Editing a minibinder against an AraC family transcriptional regulator

The starting design is a 68-residue minibinder with three helices. Its third helix lays nonpolar side chains across the target's strands and an adjoining loop, while its second helix adds charged contacts alongside. The target is an AraC family transcriptional regulator from Gammaproteobacteria, or possibly one domain of it.

Target sequence: MKIYNFFKTVTVLILAVSFNCYSFASETNTSTESSTEIAEQLEQLKSQVLQLNRELFILEEDLLFPASTQIAVFVSVDTGQFFAIDSVEVKINDKDVAGFLYTKRQREALEQGGIQKLYLGNLKIGQYQLTAIFTGVDSEGRMVKRAAEYQFDKDDESLMIELKVVDDTKTYRSQVFVEEWVL

Starting binder: MSLEEKEKDLQKRAADNATDIDALKEIQEEVREVIKDIRENGKKDGEYLFSFMILFQLLMEMIANLEQ

Here is the predicted structure of the unmutated complex.
């Protein structure tokens, strides 16, 4: 059921985007200057659709593996008032599994309570240690690192690890919490 | 409304309003509330949490693309 529901979500979004692209293009004026601007807008929209399709395709390929090995890592931010995130790095058993360098725009989107899919992959049954390291700048302009370590057992169920960046108003510092969800 | 019904409703509304930034932001906030409710209701709805977090990220990307 999980895979089936995901396919339905992908199908609906793709169809809506494709329909809107067609309707948008049909409104074009035949003016040479207007045609150039509309062509550029269409290329931007095509690029957005292709990016969304690539992410959905990657998820579908991961779903071709047995669900028993699946793991996802998400980043969620409550507010970003005490910590401006520049980067994140995730290791599992000391191996780099994911990393990301945030642009100003990506950081600003996350700081409004955003969510980021950082990693989708597979782990065999066993015991693991996740290490997440966030780097950034505190409210006083100082470079800081915030880290979390989390030991977990991967069993035969799909797993989600949530890396929660939360402002602590008592200390005026951001903290990183790790939460595990069985899917 | 059940989580299944909320998922279908929010997915359809996102698709129907894919070029309306204000509508997408409203839908995004509704998805945020569903995620909050799932987190507060124990660990029993992890598969829906995954689905709604994916939808939330897609809404973030749709909104960001429309703002550019």
């Amino acid at each position: 059921m999980k895979i089936y529901n995901f396919f339905k979500t992908v199908t609906v979004l793709i169809l809506a985007v494709s329909f809107n692209c067609y309707s948008f293009a049909s409104e074009t004026n035949t003016s040479t200057e207007s045609s150039t601007e509309i062509a550029e807008q269409l290329e931007q929209l095509k690029s957005q659709v292709l990016q969304l399709n690539r992410e959905l395709f990657i998820l579908e390929e991961d779903l071709l593996f047995p669900a028993s090995t699946q793991i996802a890592v998400f980043v969620s931010v409550d507010t970003g008032q005490f910590f401006a995130i520049d980067s994140v790095e995730v290791k599992i058993n000391d191996k780099d599994v994911a990393g990301f360098l945030y642009t100003k725009r990506q950081r600003e989107a996350l700081e409004q309570g955003g969510i980021q899919k950082l990693y989708l992959g597979n782990l065999k049954i066993g015991q693991y240690q996740l290490t997440a390291i966030f780097t950034g700048v505190d409210s006083e302009g100082r470079m800081v690192k915030r880290a979390a370590e989390y030991q977990f057992d991967k069993d035969d169920e799909s797993l989600m690890i949530e890396l929660k960046v939360v402002d602590d108003t008592k200390t005026y510092r951001s903290q990183v919490f790790v939460e595990e969800w069985v899917l | 409304m059940s989580l299944e019904e909320k998922e279908k409703d929010l997915q359809k509304r996102a698709a129907d309003n894919a070029t309306d930034i204000d509508a997408l932001k409203e839908i995004q906030e509704e998805v945020r509330e569903v995620i909050k409710d799932i987190r507060e209701n124990g660990k029993k709805d992890g598969e829906y949490l995954f689905s709604f977090m994916i939808l939330f990220q897609l809404l973030m990307e749709m909104i960001a693309n429309l703002e550019q």

Binder Leu49, Phe50, Met53 and Ile54 cover a strand surface formed by target Phe74, Met160 and Trp181. Binder Phe56, Gln57 and Met60 follow the target from Gly114 to Lys117, and binder Arg39 forms a salt bridge with target Glu162.

All structures and effects on binding here are computed, judged from a predicted interface rather than measured. Each step edits the reference, the best binder so far.

Step 1. Following K12R, R39M and M60L, predicted binding is sharply reduced. The variant has no reliable placement on the target. Binder Met39 cannot keep arginine's salt bridge to target Glu162, and Leu60 puts a branched side chain where methionine lay against target Ala109, Gly114 and Ile115. Either could matter more than position 12, which had no steady contact. The starting design remains the reference.

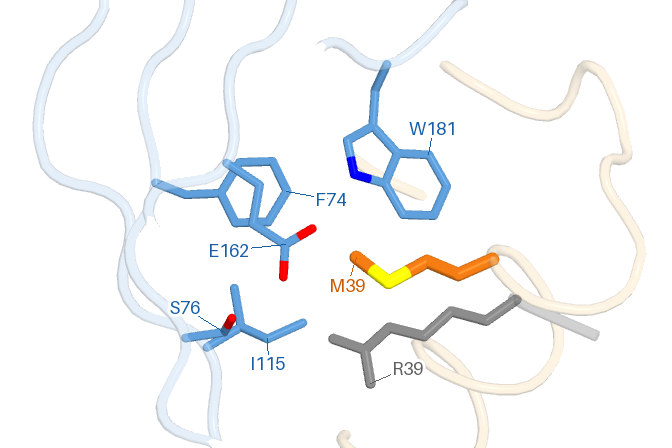
R39M near target Glu162 and Trp181, with the old side chain gray, the new one orange and the target's residues blue. The close-ups each come from a single predicted structure, whose polar contacts are dashed; some don't hold up in repeat predictions, and the text doesn't count them.

Step 2. R39K and I54M in the binder are expected to raise affinity for the target. Lys39, at the end of the second helix, keeps both the salt bridge to target Glu162 and the contact with Trp181. In a shifted pose, Met54 still touches target Phe74 and also reaches Lys117. Its longer, flexible side chain may fit better than isoleucine, though neither edit is tested alone. Both enter the reference.

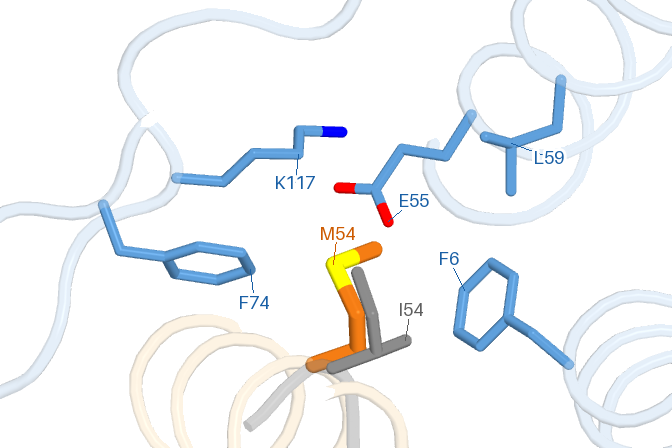
I54M beside target Phe74 and Lys117.

Step 3. With Q11N, A18S, K43R and E47I, the modelled binder holds the target far less firmly. Binder Lys43, in a loop, had a salt bridge to target Glu179 and a hydrogen bond to the Glu180 backbone; Arg43 keeps only the contact with Trp181. As the pose shifts, binder Met54 leaves target Phe74 and binder Phe50 leaves Leu183. A new hydrogen bond from binder Asn11 to target Arg54 apparently cannot compensate, and the edits are dropped.

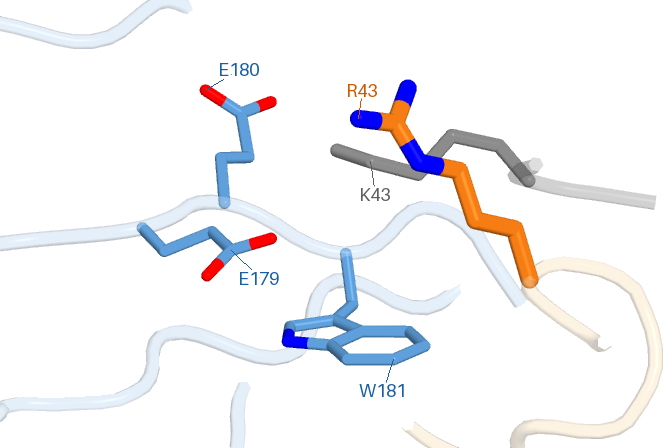
K43R with target Glu179, Glu180 and Trp181.

Step 4. Predicted affinity for the A15L, T19W, M53Y and E61R variant goes down steeply. Binder Met53 sat centrally among target Phe74, Ile115, Met160 and Glu162. In a different pose, Tyr53 lies against Met160, Trp181 and Leu183, suggesting that its rigid ring does not suit the original site. Binder Arg61 now pairs with target Glu162 but approaches the like charge of Lys164. The reference stands.

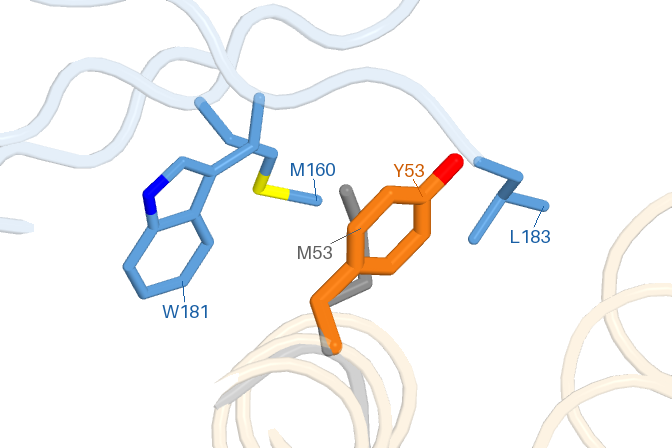
M53Y near target Met160, Trp181 and Leu183, with the old binder laid onto the new pose.

Step 5. Following Q11E, I35W and Q57Y, predicted binding is greatly reduced. No dependable pose emerges. Binder Ile35 only grazed target Ile115, and binder Gln57 rested on target Lys117. Large rings at these positions may crowd the interface, but that remains a guess. None of the edits is kept.

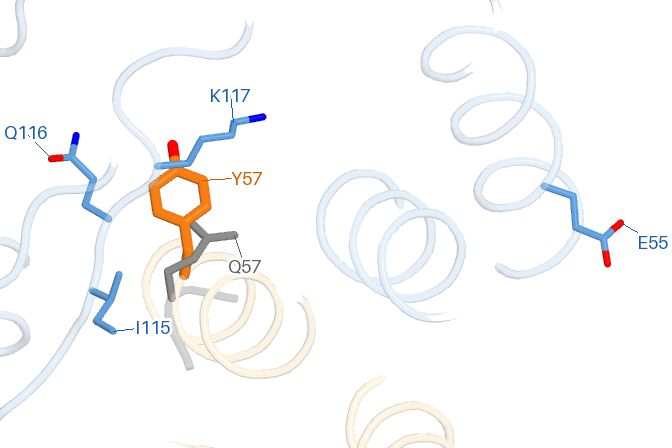
Q57Y near target Ile115, Gln116 and Lys117.

Step 6. I35V, M60Y and E61Y in the binder are expected to lower affinity considerably. Again the binder finds no clear position. Of the replaced residues, only Met60 had substantial contact, against target Ala109, Gly114 and Ile115. Glycine lets a neighbor come close to the backbone, so tyrosine may be too bulky here. The reference is unchanged.

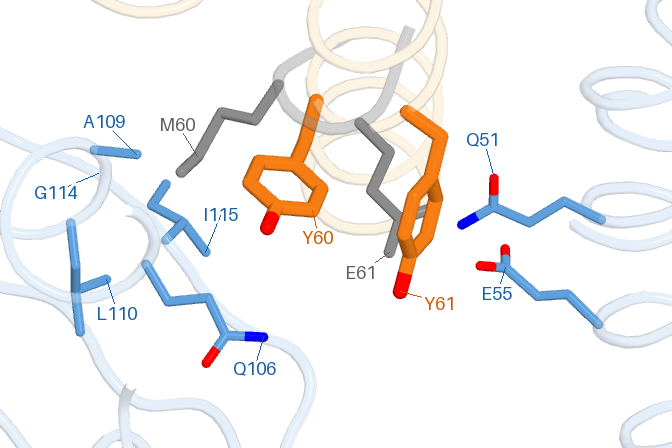
M60Y and E61Y near target Ala109, Gly114 and Ile115, with the variant laid onto the earlier pose.

Step 7. With E47I, M53Q, F56Y and E61I, the binder is predicted to hold the target much less firmly. Its placement is uncertain. Binder Gln53 brings a polar amide into the largely nonpolar site around target Phe74, Ile115 and Met160, and Tyr56 adds a hydroxyl to the ring lying on target Gly114 and Ile115. Positions 47 and 61 had little or no contact to lose. The set is discarded.

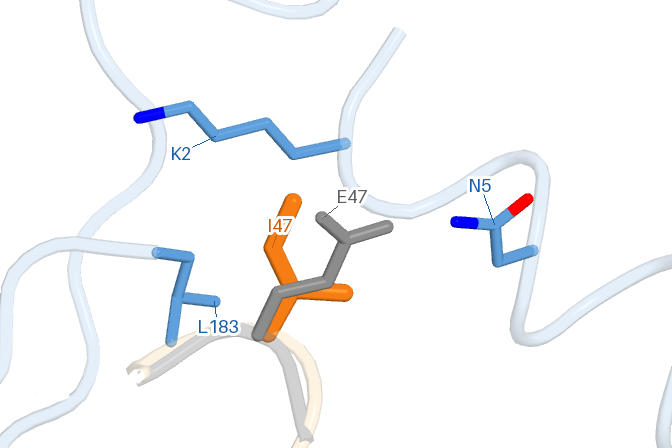
E47I near target Lys2, Asn5 and Leu183, with the variant laid onto the earlier pose.

Step 8. Predicted affinity for the E7H and Q11T variant goes down. Both positions lie in the binder's first helix, and neither steadily touches the target before or after. The pose shifts and binder Met60 gains contact with target Leu110, but the contacts do not explain the decline. The reference stays.

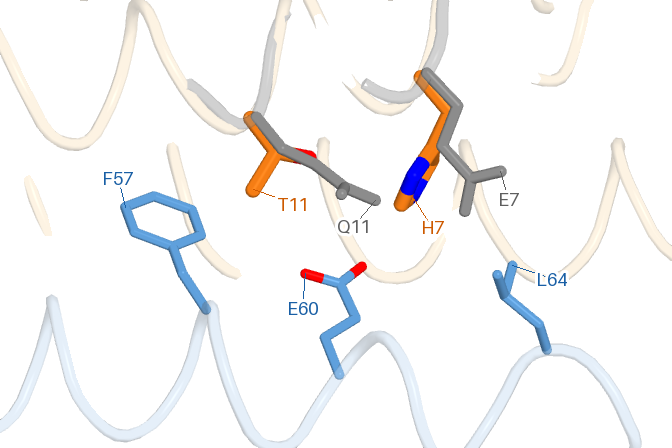
Q11T and E7H with target Phe57, Glu60 and Leu64, the old binder laid onto the new pose.

Step 9. Following D16T, E47D, F50I and E61Q, predicted binding is strongly reduced. The model settles on no trustworthy arrangement. Binder Phe50 spanned target Ala72, Phe74, Met160 and Leu183, a patch that the smaller isoleucine probably cannot cover. The other edited positions had at most a glancing contact, making F50I the likeliest cause. These edits are left behind.

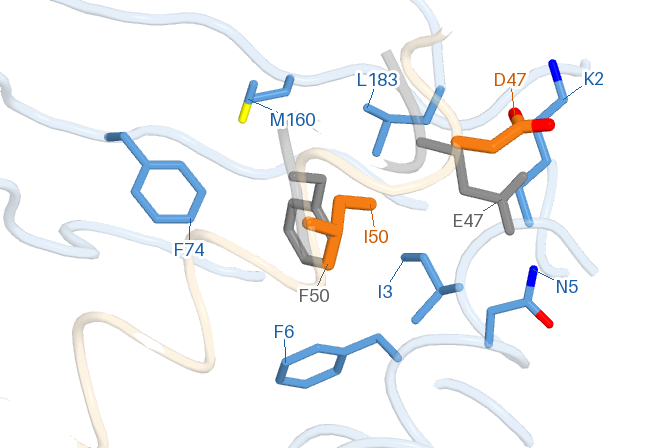
F50I and E47D near target Phe74, Met160 and Leu183, with the variant laid onto the earlier pose.

Step 10. A18G, Q57L, E61R and M62S in the binder are expected to lower affinity sharply. The binder docks differently. Its Leu57 sits among target Phe74, Ile115, Met160, Glu162 and Trp181, far from glutamine's partner Lys117, while its Arg61 hydrogen-bonds to the backbone of target Val77 and Gly113. Leucine may be drawing the helix toward the nonpolar patch that Met53 occupied. The reference is retained.

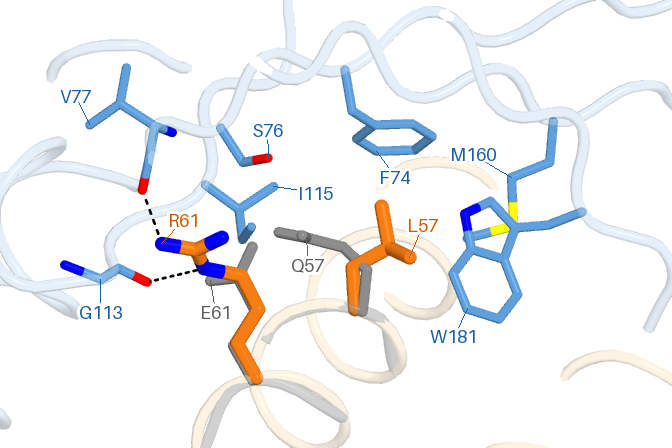
Q57L and E61R among target Phe74, Val77, Gly113 and Ile115, with the old binder laid onto the new pose.

Step 11. With F56N, Q57N and M60N, the modelled binder holds the target more firmly. Nonpolar contacts along the third helix are now joined by hydrogen bonds to the target's backbone: binder Asn56 to Gly113 and Ile115, Asn57 to Lys117, and Asn60 to Leu110. The backbone of Asn57 also bonds to that of target Ile115. Short amides plausibly suit this glycine-rich stretch because its backbone is exposed. As the pose shifts, binder Lys39 takes over the salt bridge to target Glu179 from binder Lys43. All three edits join the reference and share the credit.

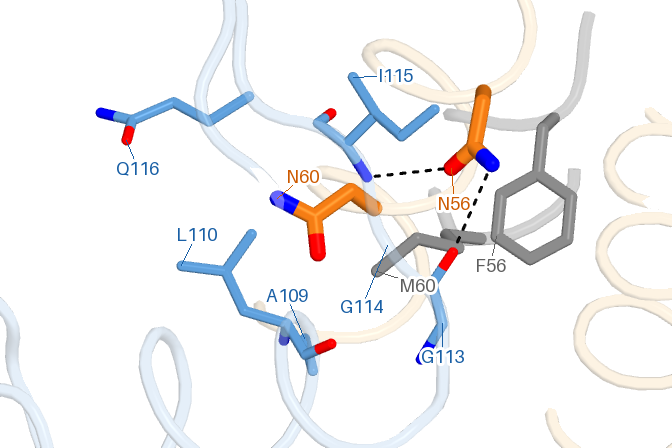
M60N and F56N along target Leu110, Gly113, Gly114 and Ile115.

Step 12. Predicted affinity for the L55W, N60Q and E67Y variant goes down markedly. Binder Gln60, one methylene longer than asparagine, touches target Ala109 and Gly114 but loses the bond to the Leu110 backbone. Binder Asn57 trades its bond to target Lys117 for one to Ile115. Binder Tyr67 gives up glutamate's bonds to target Arg105 and Gln112, and Trp55 adds almost nothing. Amide reach may matter at position 60, though the edits cannot be separated. None is carried forward.

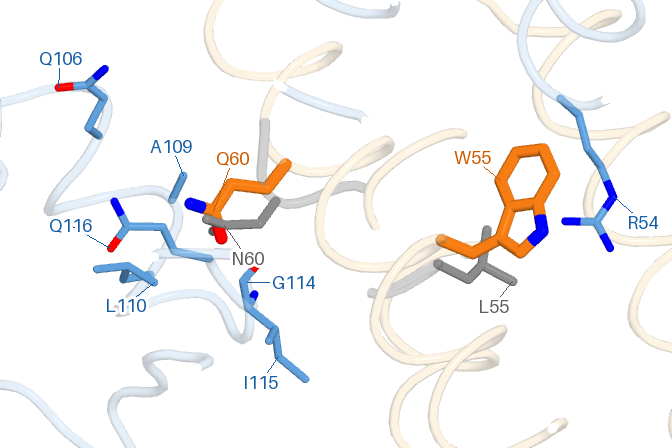
N60Q and L55W with target Ala109, Leu110 and Gly114.

Step 13. Following T19Q, G46T, F50Y and E67F, predicted binding is enhanced. Binder Tyr50 keeps target Phe74 and Leu183 and also contacts Pro66 and Met160. In the binder's tail, Phe67 lies along target Arg105, Glu108 and Ala109, removing glutamate's like-charge approach to Glu108 at the cost of its bond to Gln112. Binder Thr46 only brushes the target, and Gln19 makes no steady contact. Broader aromatic packing may explain the gain. All four edits enter the reference.

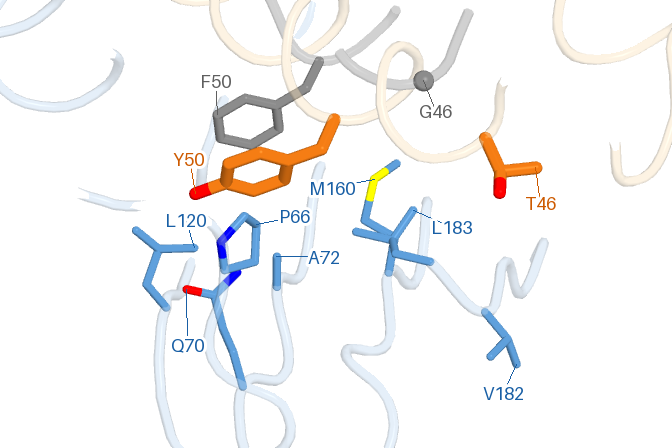
F50Y and G46T near target Pro66, Met160, Val182 and Leu183.

Step 14. Y50F, N56F and F67E in the binder are expected to lower affinity greatly. Each restores a starting residue. Binder Phe50 loses target Pro66, Phe56 cannot make asparagine's bonds to the backbone of target Gly113 and Ile115, and Glu67 scarcely meets target Arg105. Binder Lys39 also loses its salt bridge to target Glu179 in the shifted pose. This supports keeping the newer residues as a group, and the reference does so.

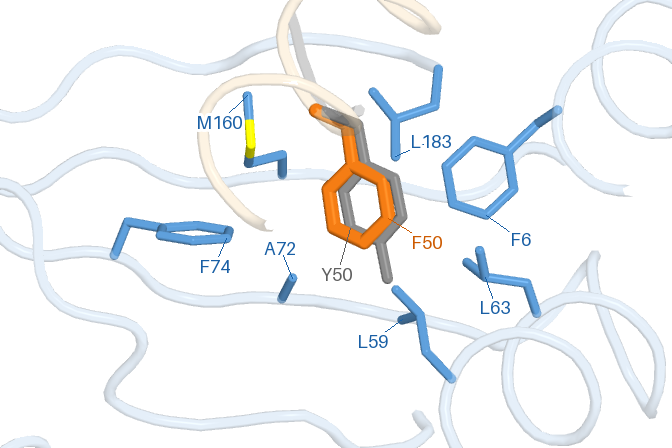
Y50F near target Phe74, Met160 and Leu183, with the old binder laid onto the new pose.

Step 15. With L49A, N57A, N65Y and F67Y, the binder is predicted to hold the target less firmly. Binder Ala49 keeps target Trp181 but no longer reaches Met160. Binder Ala57 loses asparagine's hydrogen bonds, and neighboring Asn56 loses its bond to target Ile115. Binder Tyr67 reproduces phenylalanine's contacts and position 65 stays marginal, so the two truncations are the likelier cause. The edits are dropped.

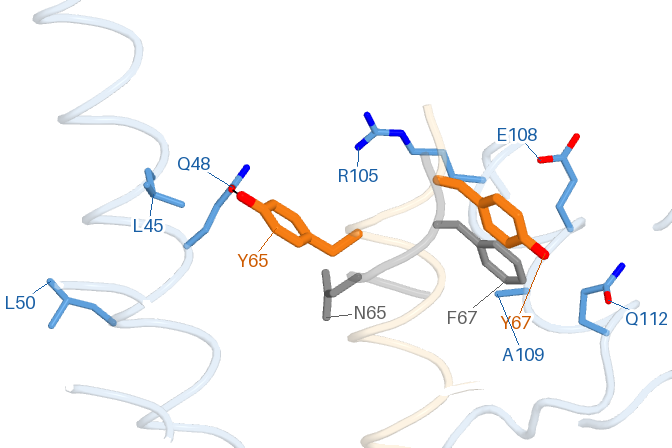
F67Y and N65Y near target Arg105, Glu108 and Ala109.

Step 16. Predicted affinity for the E47R, S51Q and F67E variant stays about the same. Binder Glu67 keeps the backbone bond to target Arg105 but again approaches Glu108. Binder Gln51 gains contact with target Leu63, Arg47 remains peripheral, and Thr46 now bonds to the backbone of target Val182. Either these gains offset the lost ring, or Phe67 matters little and the decline in step 14 owes more to positions 50 and 56. The reference is kept.

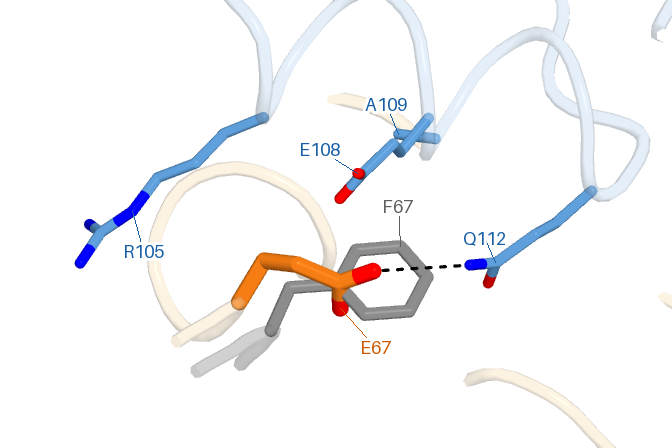
F67E beside target Arg105, Glu108, Ala109 and Gln112.

The best design is the reference from step 13, predicted to bind far better than the start. It carries T19Q, R39K, G46T, F50Y, I54M, F56N, Q57N, M60N and E67F.

Final binder: MSLEEKEKDLQKRAADNAQDIDALKEIQEEVREVIKDIKENGKKDTEYLYSFMMLNNLLNEMIANLFQ

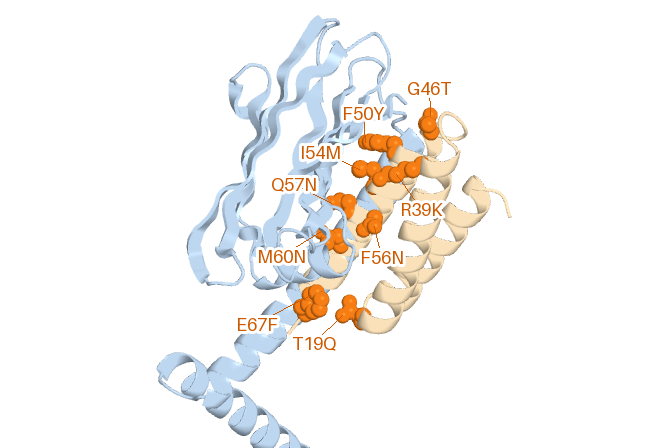
The final complex, with the target pale blue, the binder pale orange and side chains that differ from the start as orange spheres.

Against this target, the predictions favor nonpolar packing on the strands beside short polar side chains on the loop. The surface around target Phe74, Met160 and Trp181 is best served by binder Leu49, an aromatic ring at 50, preferably tyrosine, and flexible methionines at 53 and 54. The target's backbone from Leu110 to Lys117 favors asparagines at binder positions 56, 57 and 60. A positive charge at 39, here lysine, complements target Glu162 and Glu179. Phenylalanine at 67 fits against the target helix around Arg105, although the case for it is weaker.

The predictions discourage shrinking positions 49 and 50, replacing Met53 with tyrosine or glutamine, removing the charge at 39, and swapping the asparagines for bulkier or nonpolar residues. Because every step combines edits, these preferences are inferences about groups of changes, and whether any of these designs really binds remains unknown.